Student: An arginine on a strand of the target, a (2Fe-2S)-binding protein from a Myxococcales bacterium, stands out beside a hydrophobic patch. The binder is a nanobody, numbered sequentially rather than by an antibody scheme.

The target is: MTDELNLTFLPDGEVVKVARGTKVLAAVLKAGRPIGYACRGLGVCVSCRVRIIGPTSTPSALERVQLATLDEPSAYRLACLCRLEGDASVRADYW

The starting binder is: QVQLVESGGGLVQPGRSLRLSCAASGYISGIKDAAWYRQAPGKQRELVASILSGGNTYYADSVKGRFTISRDNGKNTVYLQMNSLKPEDTAVYYCNVGFVPYWGQGTQVTVSS

Here is the predicted structure of the unmutated complex.
Amino acid sequence: MTDELNLTFLPDGEVVKVARGTKVLAAVLKAGRPIGYACRGLGVCVSCRVRIIGPTSTPSALERVQLATLDEPSAYRLACLCRLEGDASVRADYW
Amino acid sequence: QVQLVESGGGLVQPGRSLRLSCAASGYISGIKDAAWYRQAPGKQRELVASILSGGNTYYADSVKGRFTISRDNGKNTVYLQMNSLKPEDTAVYYCNVGFVPYWGQGTQVTVSS
């Protein structure tokens, strides 16, 4: 049971339980939330960008390069390259 | 590397107030998105409040109207003002700023007569 994490979706506060290490994209899709992933998770676009507050995997160089194309690179993670390591909250700009 | 230090907790009677602080230090370009979580004994950590770079806030239903999250844009510090404290607010409170990959030690809040 220690492997389950609470992922809180903002702004409404819906909580979904997921396993530690779950890709954020998978959790968002499981929750039925709209999210872009035009590159199908290859990490070569920013359509899956989300704001996350909480422990996650460290961004790779690939992810940082893509995020650098955004106005606020440090505010986002790419859901397709981001794994949850602890309880967290998540929001896409269009939710 | 970013370091998170929570402070401001303590033992207080029901109905009183506390103000928690979260100092983020290290190589950080300013706090954008931030949140307070709490964990009571035997329970999972839960989101209490968050504030986004645009100023939008979220509060858990159990604390709406009593708690206020804020940040000081120049000091890399996030605050949680906790008014009308109840025994149910007893927990260790943790902050996080963006996607820092770990929790700090937290600050204990105990509300008891």
């Amino acid at each position: 049971m220690t492997d389950e994490l609470n992922l809180t979706f903002l702004p409404d506060g819906e909580v979904v339980k997921v396993a530690r290490g779950t890709k954020v994209l998978a959790a968002v899709l499981k929750a039925g939330r709209p999210i872009g992933y035009a590159c199908r998770g290859l990490g070569v676009c920013v359509s899956c960008r989300v704001r996350i507050i909480g422990p996650t995997s460290t961004p790779s160089a690939l992810e940082r390069v893509q995020l650098a194309t955004l106005d606020e690179p440090s505010a986002y993670r790419l859901a397709c390259l981001c794994r949850l390591e602890g309880d967290a909250s998540v929001r896409a700009d269009y939710w | 590397q970013v370091q998170l230090v929570e402070s401001g907790g303590g033992l207080v009677q029901p109905g009183r107030s506390l103000r928690l602080s979260c100092a983020a230090s290290g190589y950080i370009s300013g706090i954008k998105d931030a949140a307070w979580y709490r964990q009571a004994p035997g329970k999972q950590r839960e989101l209490v409040a968050s504030i986004l770079s645009g100023g939008n806030t979220y509060y858990a239903d159990s604390v709406k109207g009593r708690f206020t999250i804020s940040r000081d844009n120049g000091k890399n510090t996030v605050y949680l003002q906790m008014n009308s404290l109840k025994p149910e607010d007893t927990a260790v409170y943790y902050c996080n700023v963006g996607f820092v990959p770990y929790w700090g030690q937290g600050t204990q809040v105990t509300v008891s007569s």

How do they meet?

Tutor: That arginine, target R51, forms a salt bridge with binder D33 and a hydrogen bond with binder S53. Binder D33 and A35 rest against target I53, and binder Y58 against target L10 and G13. All structures and binding effects here are computed, not measured. Each candidate is compared with the parent, the best design so far.

Student: Does S50->N/S53->Q/Y58->S enhance affinity, reduce it or leave it alone?

Tutor: It sharply reduces predicted affinity. No reliable pose emerges for these CDR2 substitutions. They may disturb both the hydrogen bond to target R51 and the aromatic packing on L10, but their effects cannot be separated.

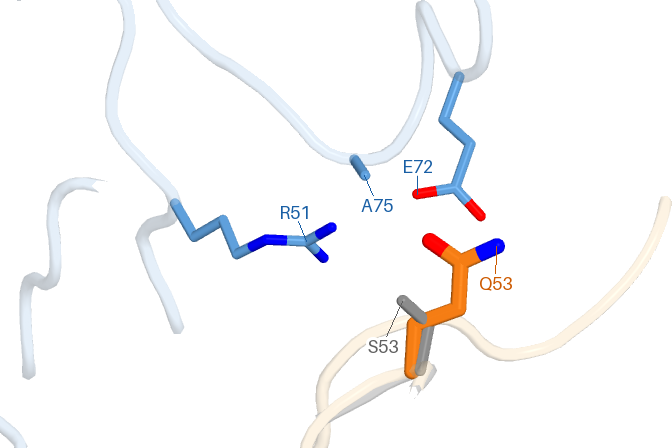
S53->Q, overlaid on the parent's pose near target R51, E72 and A75, with the old side chain gray, the new one orange and target residues blue. These views use one predicted model apiece and draw its polar contacts as dashes; the text goes by what most predictions agree on, which may be fewer bonds.

Student: Does D33->E bind more tightly or more loosely?

Tutor: More loosely, by prediction, and its placement is uncertain. Glutamate keeps the charge of this CDR1 residue, so its extra length may fit poorly between target R51 and I53.

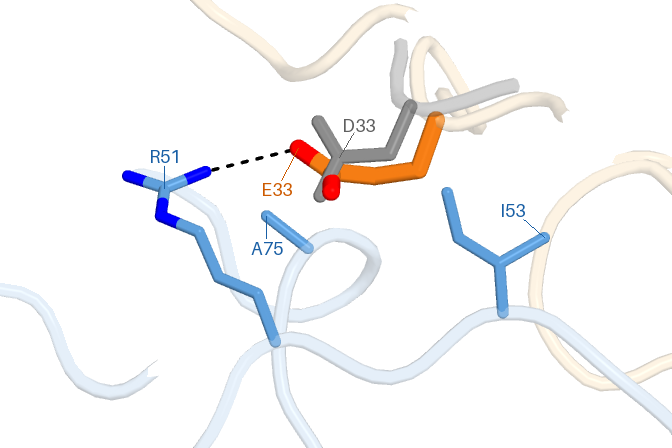
D33->E with target R51, I53 and A75.

Student: Would I regret ordering A35->K?

Tutor: Probably, since predicted binding is far worse. The small CDR1 alanine lies against target I53. A long, charged lysine plausibly cannot fit on that hydrophobic surface, though there is no dependable pose to confirm it.

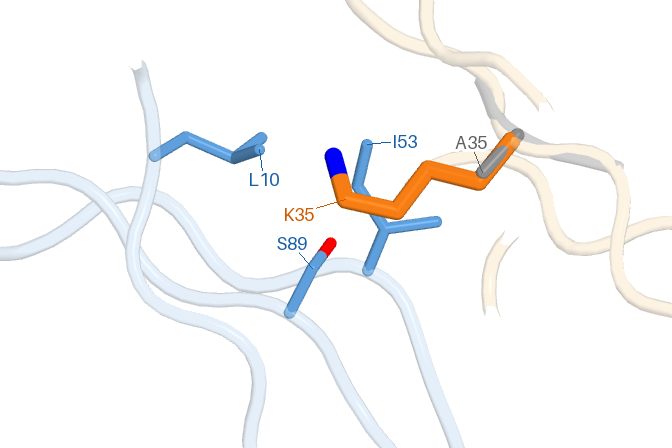
A35->K, overlaid on the parent's pose near target L10, I53 and S89.

Student: How would you classify S50->G?

Tutor: As affinity-reducing in the model, with no settled pose. The serine only grazes target L10 and I53, so its contacts do not explain the loss.

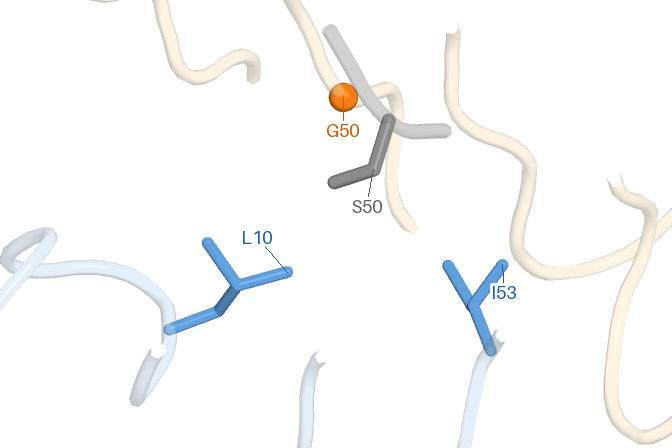
S50->G with target L10 and I53.

Student: Is S29->N/Y58->M/G98->D tighter or looser than the parent?

Tutor: Much looser, the prediction says, and the docking is unresolved. In the parent, binder S29 has no lasting contact, Y58 covers target L10, and G98 in CDR3 hydrogen-bonds to target G54, backbone to backbone. Losing the ring or crowding that close approach could each hurt.

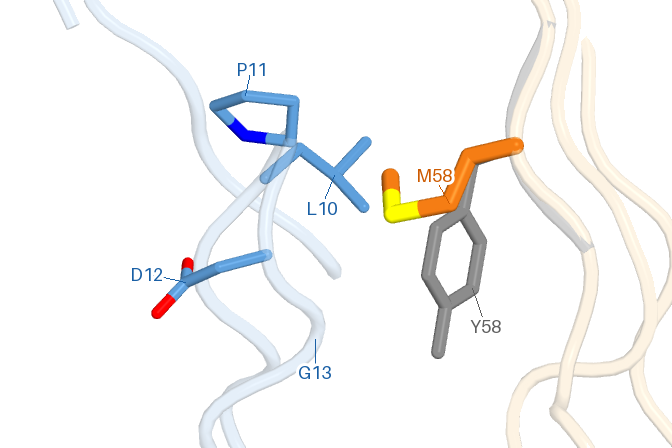
Y58->M, overlaid on the parent's pose near target L10, P11, D12 and G13.

Student: Would S50->I/F99->P be an order to regret?

Tutor: Likely so: computed binding falls, and no trustworthy pose remains. Proline removes the CDR3 ring lying against target R77 and constrains the backbone, while isoleucine adds bulk at binder position 50. Either could be responsible.

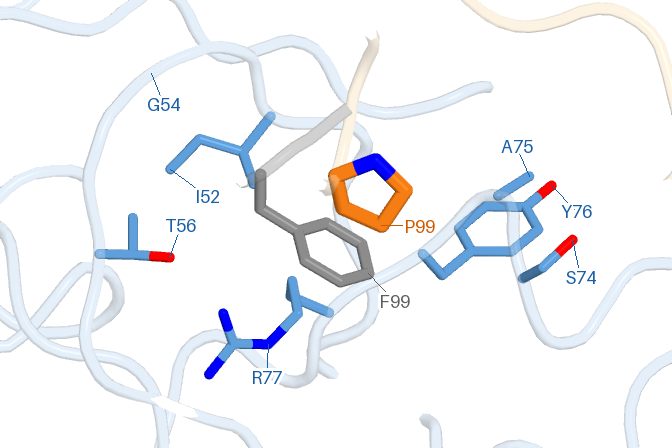
F99->P with target residues including G54, T56 and R77.

Student: Which category does G54->D on the binder fall into?

Tutor: Affinity-enhancing, as predicted, so it becomes the parent. The CDR2 glycine has no persistent contact, whereas aspartate just reaches target R91. The contact is light, but a negative charge near that arginine plausibly helps.

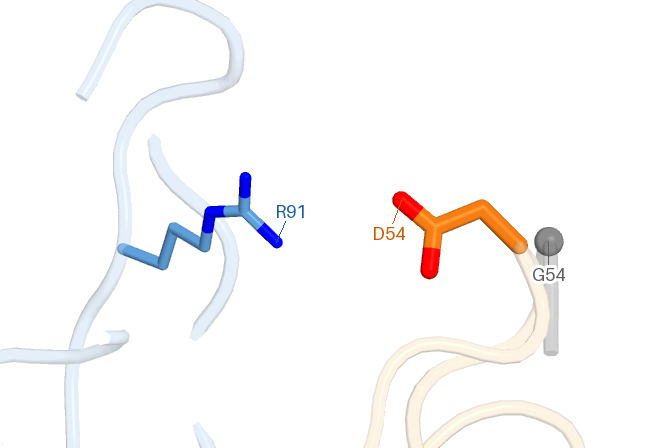
Binder G54->D with target R91.

Student: Does Y58->G tighten or loosen binding?

Tutor: It loosens predicted binding greatly, leaving no credible pose. This time the tyrosine changes alone. Its broad ring probably provides packing against target L10 and G13 that glycine cannot, which also fits the earlier candidates carrying serine or methionine here.

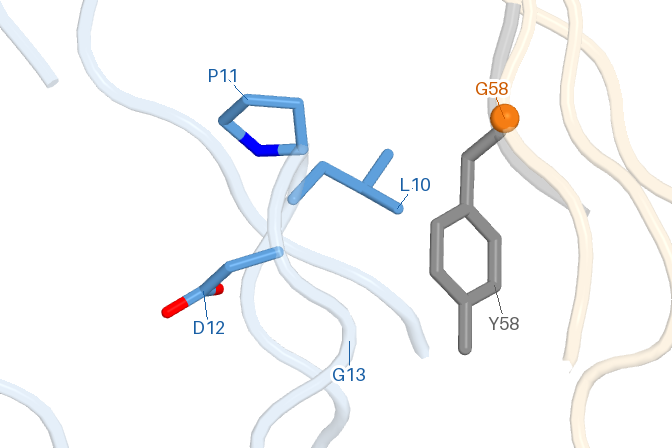
Y58->G with target L10, P11, D12 and G13.

Student: Would I be sorry to order F99->G/V100->T?

Tutor: No, predicted binding improves, and both substitutions carry forward. Binder position 99 gives up its packing on target R77, and T100, like the valine, only brushes target G54 and P55. However, binder N96 gains packing on target I53 and a hydrogen bond to the backbone of target G54. CDR3 may settle better, though neither substitution can claim the credit alone.

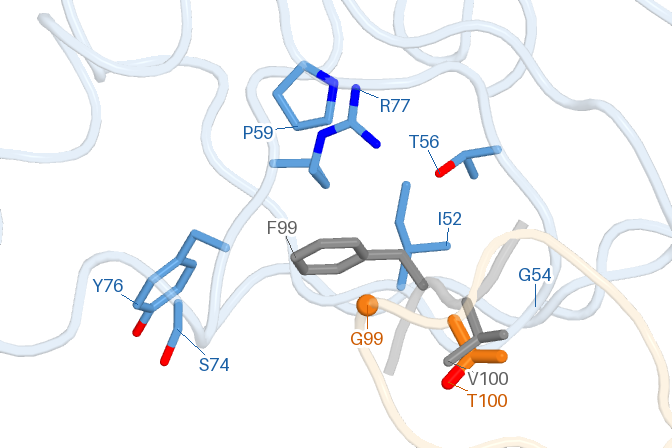
F99->G/V100->T with target residues including G54, T56 and R77.

Student: How do you categorise K32->D?

Tutor: Strongly affinity-reducing, according to the prediction. The CDR1 lysine hydrogen-bonds to target S74, and the variant cannot be placed with confidence. In this version of the loop, the short aspartate may fail to reach S74, or may be repelled by binder D33.

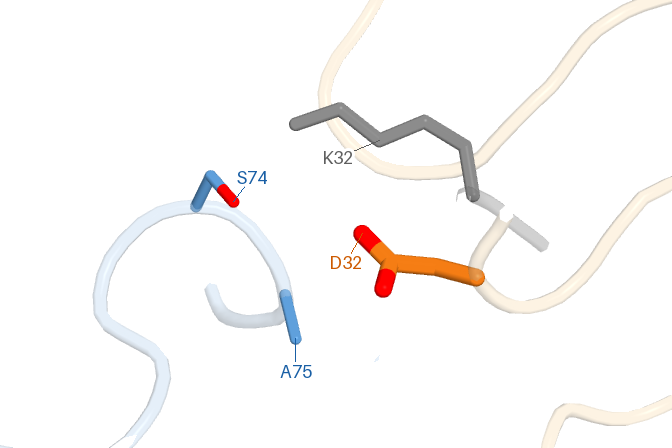
K32->D with target S74 and A75.

Student: And K32->D/D33->G/A34->G, tighter or looser?

Tutor: Tighter in the model, making it the new parent. The pose shifts, and binder D32 nestles against target S74, hydrogen-bonding through both backbone and side chain. Binder I31 gains packing on target R77, and framework Y37 engages target D87, releasing I53 and A88. The salt bridge from binder position 33 to target R51 disappears, as does the packing of binder A35 on I53. Since D32 fares badly alone, the glycines presumably accommodate it, through flexibility or by removing the neighbouring charge.

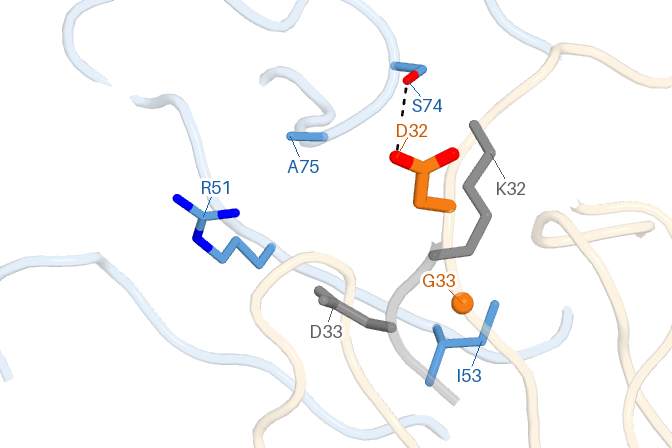
K32->D and D33->G with target R51, I53, S74 and A75.

Student: Is L52->G something I'd regret ordering?

Tutor: Probably; computed binding drops steeply. In the parent, this CDR2 leucine sits against target L10, R51, I52, I53 and S89, whereas glycine merely skims I53 and R91. Hydrogen bonds to target D87, S89 and A75 also vanish, despite some new packing on T8 and G13. The leucine appears to anchor the surrounding interface.

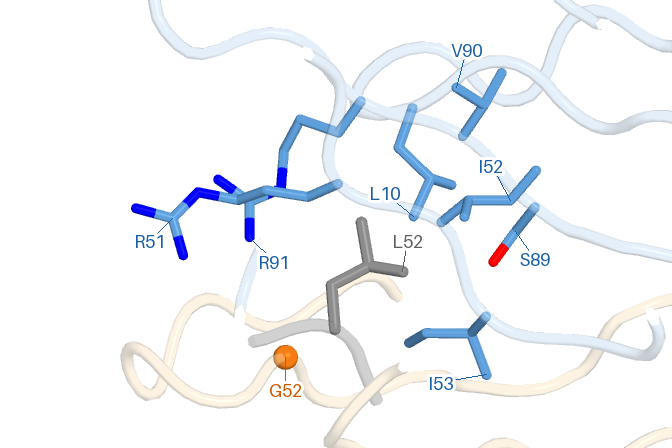
L52->G with target residues including L10, R51, I53 and S89.

Student: Where would you place S53->V/G98->N?

Tutor: Among the affinity-reducing candidates, by a wide predicted margin and without a convincing pose. Binder S53 hydrogen-bonds to target R51 and the backbone of A75, which valine's side chain cannot do. Asparagine might also crowd the space where binder G98 grazes target I53. The blame could lie with either.

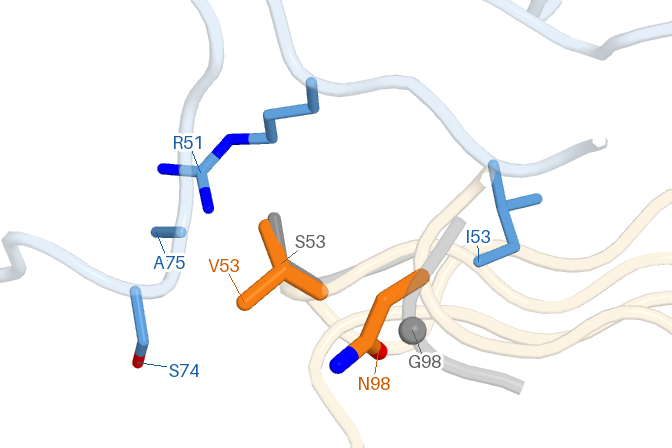
S53->V/G98->N, overlaid on the parent's pose near target R51, I53, S74 and A75.

Student: Does S29->Y/I51->L/P101->V hold on more tightly or more loosely?

Tutor: Neither; it is expected to bind about as well, so the parent stays. Binder Y29 now packs against target P59 and R64, and V101 against E85, where the old residues make only glancing contact. Binder L51 skims target I53 as before. Binder A35 regains I53, but N96 loses target P55, so gains and losses may cancel.

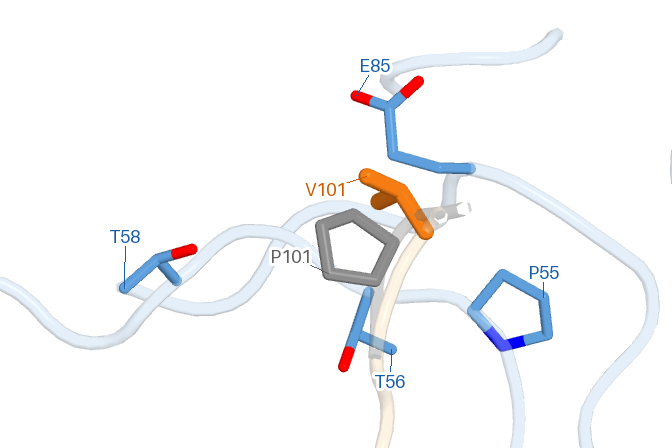
P101->V with target P55, T56, T58 and E85.

Student: Would I regret G34->S?

Tutor: Very likely, as modelled binding is far weaker. Both residues scarcely touch target I53, and the losses lie elsewhere: binder I31 leaves target R77, D32 loses its backbone bond to S74, and S50 its bond to S89. New packing on target T8 and G13 does not compensate. This arrangement of CDR1 may need glycine's backbone freedom.

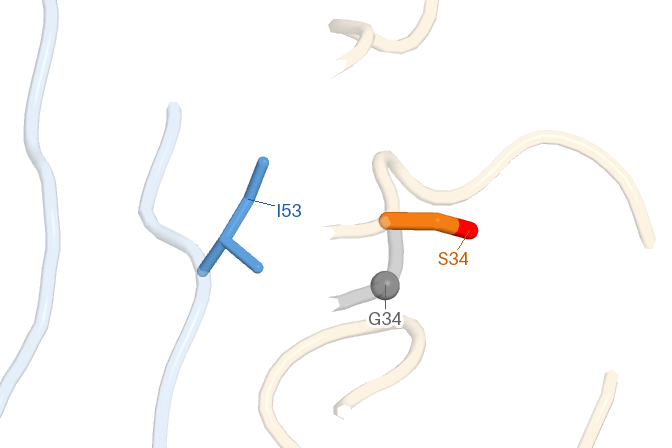
G34->S with target I53.

Student: What category is L52->Q/V97->S/G99->I?

Tutor: Heavily affinity-reducing by prediction, with the pose in doubt. Glutamine puts a polar group in place of the anchoring leucine, and serine replaces a valine that brushes target I53. Isoleucine might distort binder position 99, whose backbone hydrogen-bonds to target T56 in the parent. The result fits the importance of L52 without isolating it.

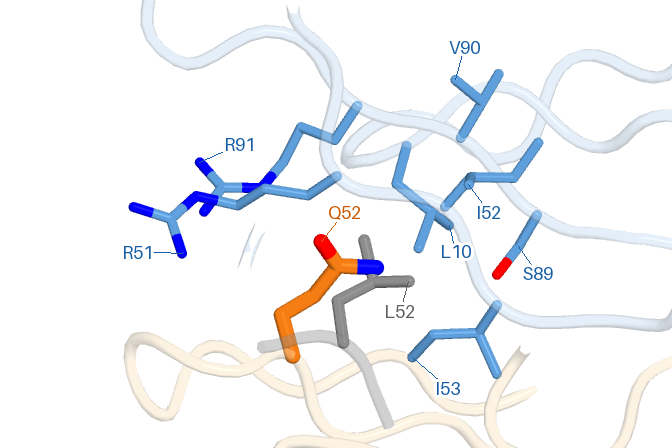
L52->Q with target residues including L10, R51, I53 and S89.

Student: Which design comes out best overall?

Tutor: The one carrying K32->D/D33->G/A34->G/G54->D/F99->G/V100->T. Its predicted binding is far better than the starting binder's, and its interface is modelled with confidence.

Its sequence is: QVQLVESGGGLVQPGRSLRLSCAASGYISGIDGGAWYRQAPGKQRELVASILSDGNTYYADSVKGRFTISRDNGKNTVYLQMNSLKPEDTAVYYCNVGGTPYWGQGTQVTVSS

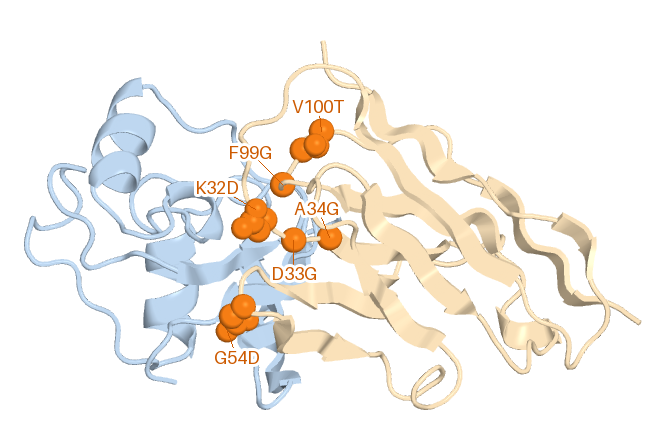
The whole final complex, with the target pale blue, the binder pale orange and side chains that differ from the start as orange spheres.

Student: So what does this target want from a binder?

Tutor: The predictions favor a hydrophobic leucine at binder position 52, on the strand surface around target L10 and I53, and an aromatic Y58 against T8 and L10. They favor small polar side chains nearby, with binder S50 bonding to target S89, and S53 to R51 and A75. An acidic residue suits binder position 54, which in the final pose forms salt bridges with target R51 and R91, despite lying near the like charge of D93.

Around that core, binder D32 holds target S74 when followed by glycines at 33 and 34, and I31 lies against S74, Y76 and R77. Binder Y37 meets target D87, N96 and W103 rest on P55, and the backbone of G99 pairs with T56.

The predictions argue against stripping the side chains at binder positions 50, 52 or 58, putting lysine at 35, lengthening the acid at 33, replacing G34 with serine in the final loop, or introducing D32 without the accompanying glycines.